Side-chain replacements in an antibody Fv against a DUF86 protein

The target was a bacterial DUF86 domain-containing protein: MEIWQKLTRLEENIKILYEIKEELDILDIRKEWEIRYGLFESIQIVIDISCKVVSKFNLGQPKNYRECIETLITHKILDRVLGEKLVRMVGLRNILINEYCEINTDKLTGFLNNLDDFKKFIEAVKEI

The starting Fv, with heavy (H:) and light (L:) chains each numbered sequentially, was: VH: EVQLVQSGAEVKKPGSSVKVSCKASGGIFRNYYFSWVRQAPGQGLEWMGVIFPLRDTTNYAQKFQGRVTITADESTSTAYMELSSLRSEDTAVYYCARMPPPGSPEYPGTYWGQGTLVTVSS VL: NFMLTQPHSVSESPGKTVTISCTRSSGSIEKLYIQWYQQRPGSAPTTVIYDDNKRPSGVPDRFSGSIDSSSNSASLTISGLKTEDEADYYCQSFIILKLLVVFGGGTKLTVL

The predicted pose of the binder on its target:
Amino acid sequence: MEIWQKLTRLEENIKILYEIKEELDILDIRKEWEIRYGLFESIQIVIDISCKVVSKFNLGQPKNYRECIETLITHKILDRVLGEKLVRMVGLRNILINEYCEINTDKLTGFLNNLDDFKKFIEAVKEI
Amino acid sequence: EVQLVQSGAEVKKPGSSVKVSCKASGGIFRNYYFSWVRQAPGQGLEWMGVIFPLRDTTNYAQKFQGRVTITADESTSTAYMELSSLRSEDTAVYYCARMPPPGSPEYPGTYWGQGTLVTVSS
Amino acid sequence: NFMLTQPHSVSESPGKTVTISCTRSSGSIEKLYIQWYQQRPGSAPTTVIYDDNKRPSGVPDRFSGSIDSSSNSASLTISGLKTEDEADYYCQSFIILKLLVVFGGGTKLTVL
């Protein structure tokens, strides 16, 4: 899948997550599933694009997902503040897939307040 | 060490084409960006275009779009620049430059070829 | 797209310090890595600063580079000026994702 297709998917995910945030009155299990998967996929897209950009432009040899994002900071594709926030999201992605009982619903819905970080990532890569 | 050796000087007539070569040594050829830059007498450096051999991707300065073709041959570690429809104002020294990705650790920046004088006269 | 603007010429006496500016016309200078090239008459350019402030091996430490976000500019500073520093100096940036290279117009340094 090409970078522009991944970016389009990320934009769609962000739109859906904003709609959920705006309509979040009562959190039921279906809304929780939507939030969990929407966040997971959005974080995974950020990681995938970051690693693909590093490889495509020969920017380094990252050993893990975290280093893919850190390499974009080093090359000034991401500013440091945004990049550090996105690195922390790699940790959330791991929790979402491995420890489904470890995140309470308040913490999960709290991540909906960080959706602008995904928008900023899109702009950084799209401005290419 | 790192060395960029360009082809020799050329004298051309208006309307013809010129193809300048740039043989690079040191490092893995396909991992670097190769820029072509010219300098008319008494003038500054003028960027013409760049190639990334790993992906075989190019971009040209708008002024030269349609007249310049930049290519690379990894088997010979050589970059080429061809400029067509030559005019007298294309008389210049043509340089190749090998650039690492900016911000790359352990690379000391750009290495330049010695330059190739191309004279266009009737 | 953007331009990098340099003064046409600067001059200073041997032993003194000179600063050559490189101003970005639009967008933030902080998003760029700036290279500086020295070109003596009749010679190919050579790198004196890369990635804003790093010196290649063999370049004297009296050459330094800096970024000033408030003026949206990069600077090349040469202290302890010597007559052999008389040359043309160019700033340059390379935008990897766009395959775009931008040069400044060049600055003639005269050592009086």

Every structure and binding outcome described here was predicted by computation, and none was measured.

The first mutant, L:Leu97Ile + L:Lys98Asn in CDR-L3, ranked lower than the starting design and was set aside. L:Leu97 had rested against a hydrophobic patch of target Phe57, Ile77 and Ile128, while L:Lys98 had only grazed target Glu127. The mutant could not be placed reliably on the target, so its contacts were unknown, and neither replacement could be blamed alone.

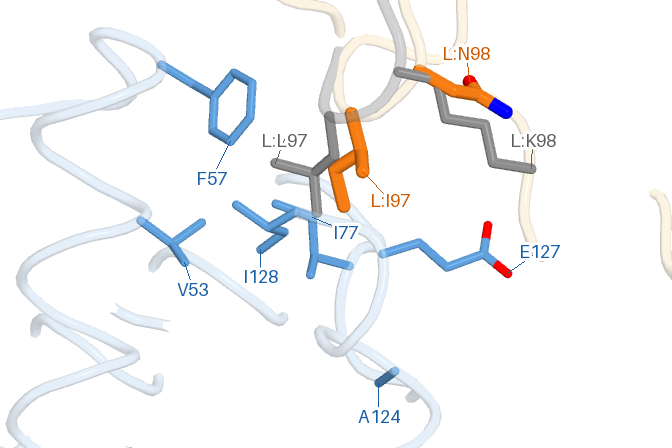
L:Leu97Ile + L:Lys98Asn near target Phe57, Ile77, Glu127 and Ile128, with old side chains in gray, new ones in orange and target residues in blue. The close-ups each come from a single predicted structure, whose polar contacts are dashed; the discussion ignores those that don't recur across predictions.

With H:Ile28Thr + L:Tyr33Phe, the modelled interaction became much stronger, making this the best design so far. Position H:28 in CDR-H1 had no lasting target contact before or after. In CDR-L1, losing the tyrosine hydroxyl removed a hydrogen bond to the backbone of target Thr74, but the ring still lay against target His75 and Lys76. Elsewhere, hydrogen bonds appeared between H:Arg55 and the backbone of target Ser55, and between the L:Glu30 backbone and target Lys76. The untethered ring may have let the Fv settle better, although neither replacement was tested alone.

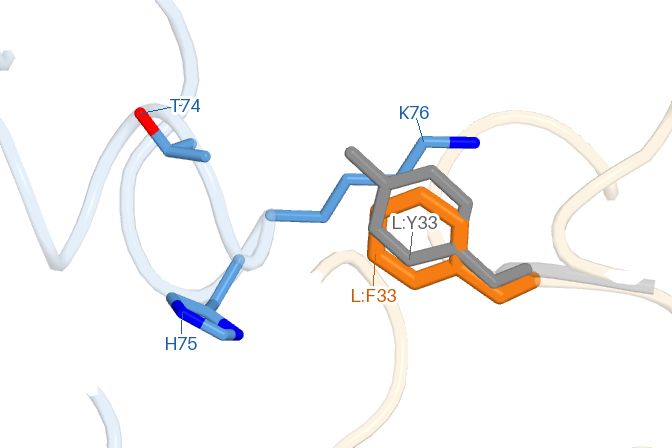
L:Tyr33Phe beside target Thr74, His75 and Lys76.

Made on that new background, H:Arg55His + L:Phe33Glu was a far poorer predicted binder. H:Arg55 in CDR-H2 had hydrogen-bonded to target Ser55 and Lys56, and L:Phe33 had covered target His75 and Lys76. No dependable binding arrangement emerged for the mutant. Histidine lacks the reach of arginine, and glutamate offers a charge in place of a broad nonpolar face, so either could have been responsible.

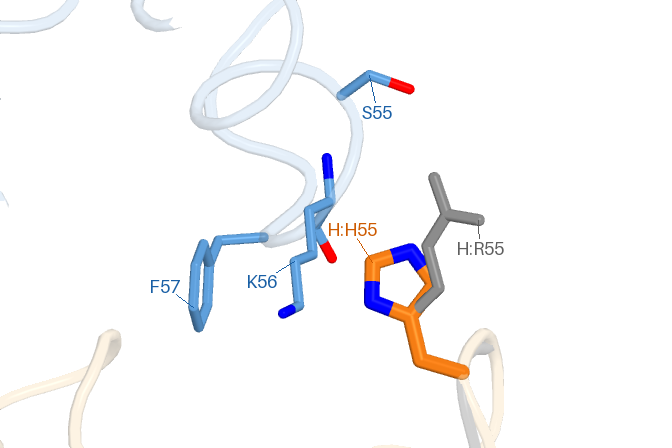
H:Arg55His, overlaid on the earlier design's pose, with target Ser55, Lys56 and Phe57.

Predicted binding was sharply reduced by L:Phe33Gly + L:Ile96Thr. Glycine removed the ring that had met target His75 and Lys76, while threonine put a smaller, more polar side chain where L:Ile96 of CDR-L3 had touched target Phe57. The mutant's position on the target was uncertain, but lost nonpolar surface was a plausible cause.

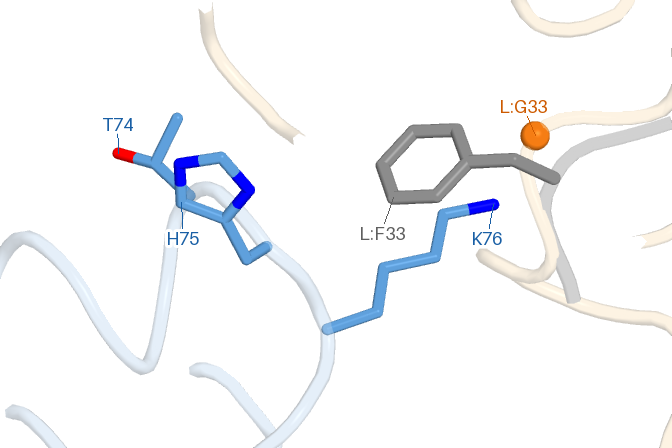
L:Phe33Gly, superimposed on the earlier design's pose, near target Thr74, His75 and Lys76.

The mutant H:Tyr33Val + L:Ile96Phe ranked far lower than the best design so far. Both original residues had engaged target Phe57, H:Tyr33 of CDR-H1 by hydrogen-bonding to its backbone and L:Ile96 by packing against it. A valine side chain cannot form that bond, and phenylalanine may have crowded the site, though the modelled complex was too uncertain to confirm either idea.

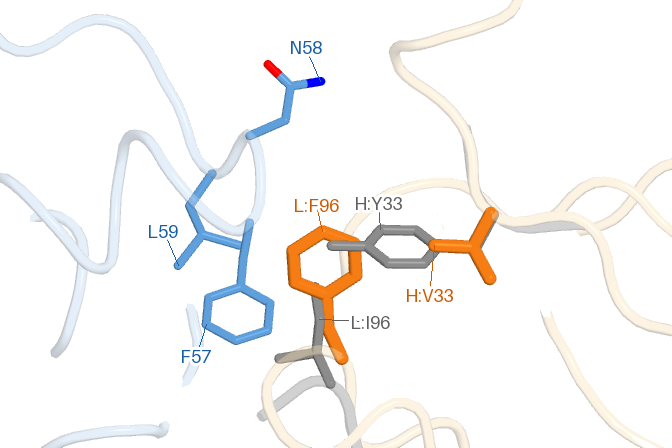
H:Tyr33Val + L:Ile96Phe, laid onto the earlier design's pose, with target Phe57, Asn58 and Leu59.

Combining H:Tyr33Ile + L:Leu97Gly was predicted to diminish binding greatly. Isoleucine had no hydroxyl to offer the backbone of target Phe57, and glycine had no side chain to cover target Phe57, Ile77 and Ile128. New contacts could not be assigned, and the loss may have come from either side of this pairing or both.

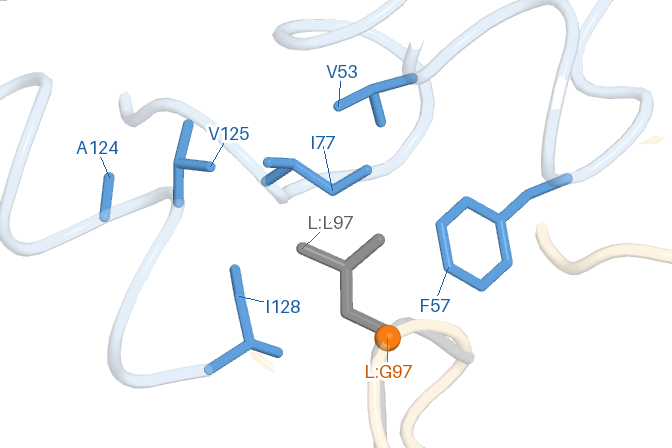
L:Leu97Gly, overlaid on the earlier design's pose, facing target Val53, Phe57, Ile77 and Ile128.

For H:Pro102Leu + L:Lys98Phe, the modelled interaction got much weaker. The backbone of H:Pro102 in CDR-H3 had hydrogen-bonded to target His75, and L:Lys98 had by now settled against target Glu127. The mutant found no convincing placement. Replacing proline may have loosened the loop, and phenylalanine may have suited an acidic neighbor less well than lysine did, but these effects were not separated.

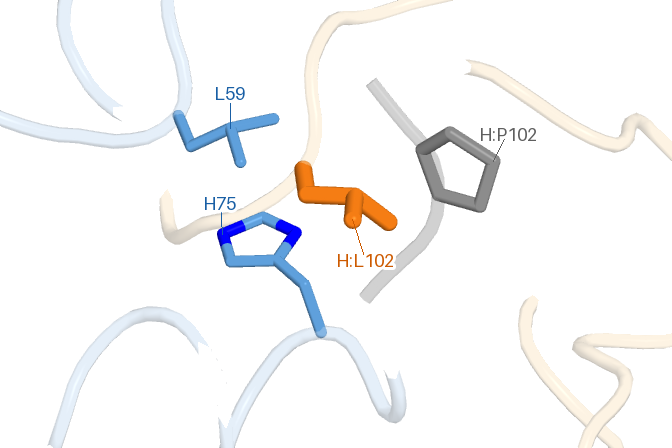
H:Pro102Leu, superimposed on the earlier design's pose, near target Leu59 and His75.

The single replacement H:Tyr107Asn in CDR-H3 left predicted binding essentially unchanged. Tyrosine had only brushed target Asn58, and asparagine made no persistent contact. The large ring therefore seemed to contribute little, but with nothing gained by removing it, tyrosine stayed.

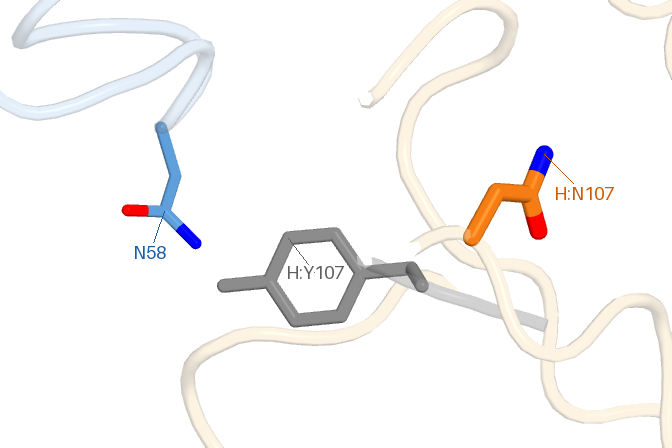
H:Tyr107Asn with target Asn58.

On its own, L:Leu97Ile produced a far poorer predicted binder than the best design so far. Isoleucine met target Phe57, Ile77 and Ile128 just as leucine had, so the contacts did not explain the result. The two side chains are isomers, but isoleucine branches closer to the backbone, which suggested that exact shape mattered here as well as hydrophobicity.

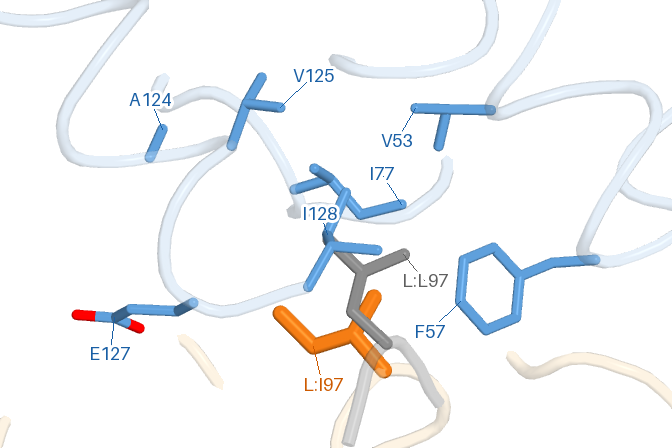
L:Leu97Ile among target residues including Phe57, Ile77 and Ile128.

The CDR-L1 mutant L:Glu30Gln ranked about level with the best design so far and was not kept. Glutamate had hydrogen-bonded to target Lys76 through its own backbone, whereas glutamine made only glancing contact with that lysine. Apparently neither this bond nor the negative charge was essential.

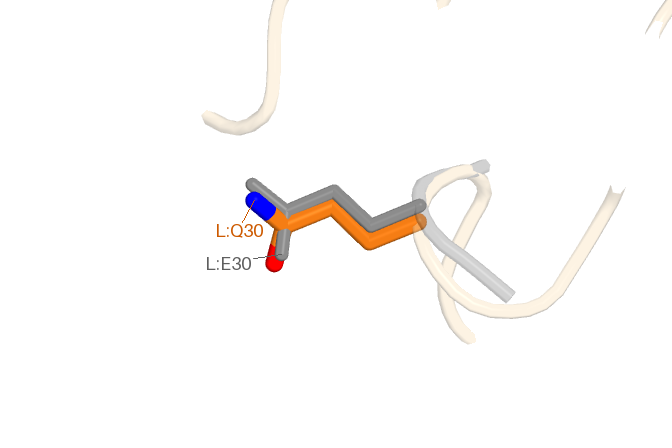
L:Glu30Gln, with no target residue close enough to be drawn.

Introducing L:Leu97Gln reduced predicted binding severely. Glutamine still reached target Phe57 and Ile128 but lost leucine's contact with target Ile77, and H:Arg55 no longer packed against target Lys56. A polar amide is costly to bury among nonpolar groups. Together with the isoleucine result, this suggested that the patch favored both the shape and the chemistry of leucine.

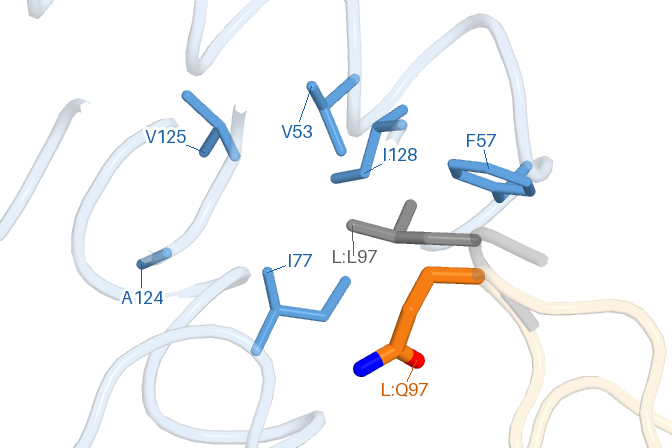
L:Leu97Gln facing target Val53, Phe57, Ile77 and Ile128.

In CDR-H3, H:Pro100Phe was predicted to boost binding, and the mutant became the best design so far. Proline had made no consistent target contact, and phenylalanine merely skimmed target Asn58. However, both H:Pro101 and L:Ile96 gained packing against target Leu59, restoring contacts seen in the starting design. The benefit was therefore probably indirect, perhaps because exchanging a rigid proline for a bulky ring adjusted how the loops sat.

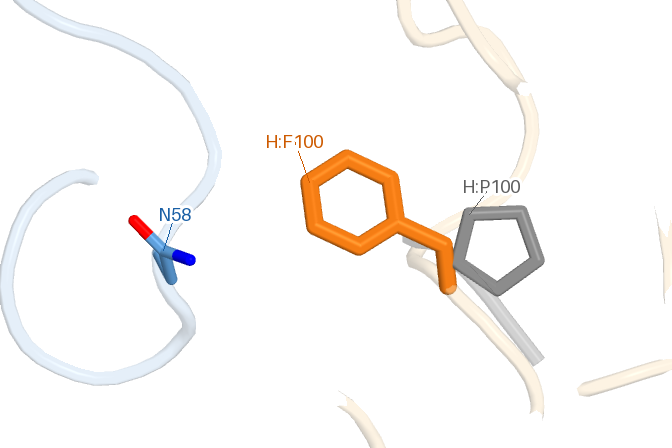
H:Pro100Phe with target Asn58.

Added to that design, H:Phe52Trp in CDR-H2 made the modelled interaction far weaker. Phenylalanine had leaned on target Phe57, whereas the tryptophan mutant gave no trustworthy model of the complex. Both side chains are aromatic, so the larger indole may simply not have fitted the available space.

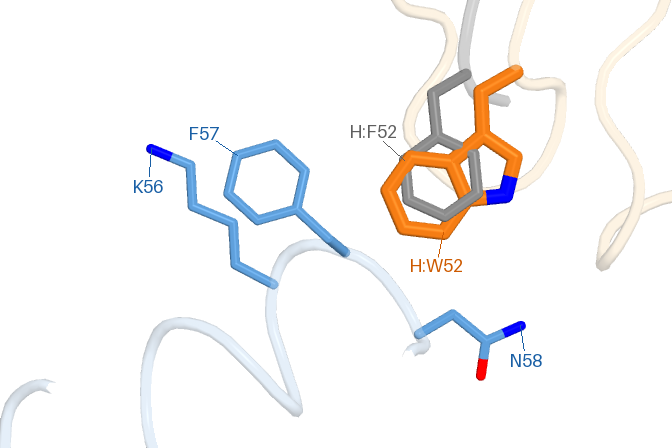
H:Phe52Trp, laid onto the earlier design's pose, beside target Lys56, Phe57 and Asn58.

Predicted binding was about the same with H:Ser104Thr + L:Glu30Trp, and the pair was not carried forward. In CDR-H3, threonine kept a hydroxyl and preserved serine's hydrogen bond to target His75. L:Trp30 retained the bond to target Lys76, which used the binder's backbone and so needed no particular side-chain group. L:Ile96 lost its contact with target Leu59 without an evident net cost.

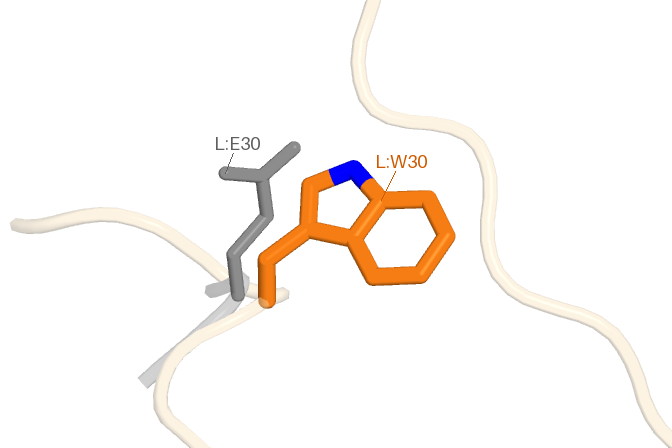
L:Glu30Trp, with no target residue near enough to appear.

The mutant H:Ser104Arg ranked far lower than the best design so far. Arginine gave up serine's hydrogen bond to target His75, bonded instead to target Asn58, and lay along target Leu59, Gly60 and His75. H:Pro101 also gained contact with target Asn58. The added contacts did not account for the drop. Since threonine had been tolerated, the position may have favored a small hydroxyl-bearing residue over a long, charged one.

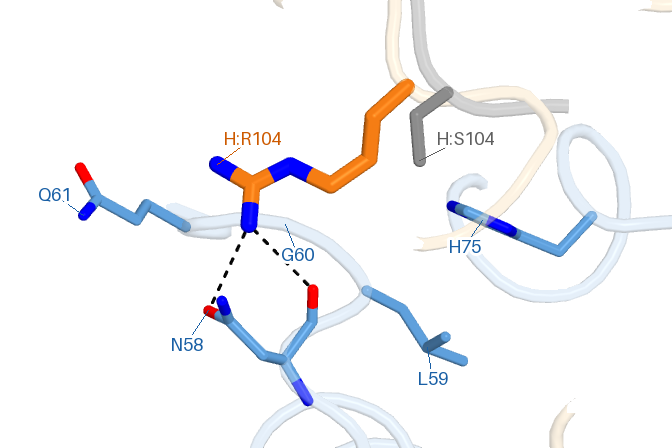
H:Ser104Arg with target Asn58, Leu59, Gly60, Gln61 and His75.

The best design overall carried H:Ile28Thr + H:Pro100Phe + L:Tyr33Phe. It was a far better predicted binder than the starting Fv, with an interface modelled at moderate confidence.

Its sequence was: VH: EVQLVQSGAEVKKPGSSVKVSCKASGGTFRNYYFSWVRQAPGQGLEWMGVIFPLRDTTNYAQKFQGRVTITADESTSTAYMELSSLRSEDTAVYYCARMFPPGSPEYPGTYWGQGTLVTVSS VL: NFMLTQPHSVSESPGKTVTISCTRSSGSIEKLFIQWYQQRPGSAPTTVIYDDNKRPSGVPDRFSGSIDSSSNSASLTISGLKTEDEADYYCQSFIILKLLVVFGGGTKLTVL

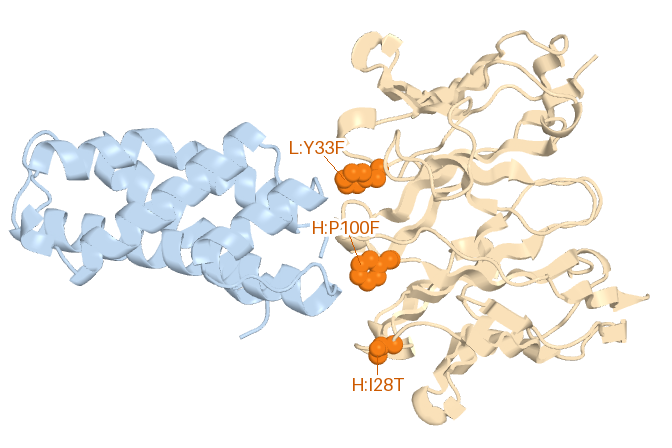
The whole final complex, with the target in pale blue, the binder in pale orange and side chains that differ from the start as orange spheres.

Taken together, the predictions favored a binder that surrounded target Phe57 and nearby Leu59, Ile77 and Ile128 with closely fitting nonpolar side chains. The clearest preferences were leucine at L:97 and phenylalanine at H:52, with L:Ile96 and H:Pro101 completing the packing and H:Phe100 apparently helping indirectly. Target His75 and Lys76 were best covered by a plain aromatic ring at L:33, although that evidence came only from paired replacements.

Around this core, the favored design kept polar partners: H:Tyr33 for the backbone of target Phe57, the long H:Arg55 for target Ser55 and Lys56, and a small hydroxyl side chain at H:104 for target His75. L:Lys98 lay against target Glu127, and L:Asp52, which was never varied, formed a salt bridge with target Lys76. Positions L:30 and H:107 tolerated change without benefit. The predictions argued against altered branching or polarity at L:97, a larger ring at H:52 and arginine at H:104, even when a replacement looked conservative or added contacts.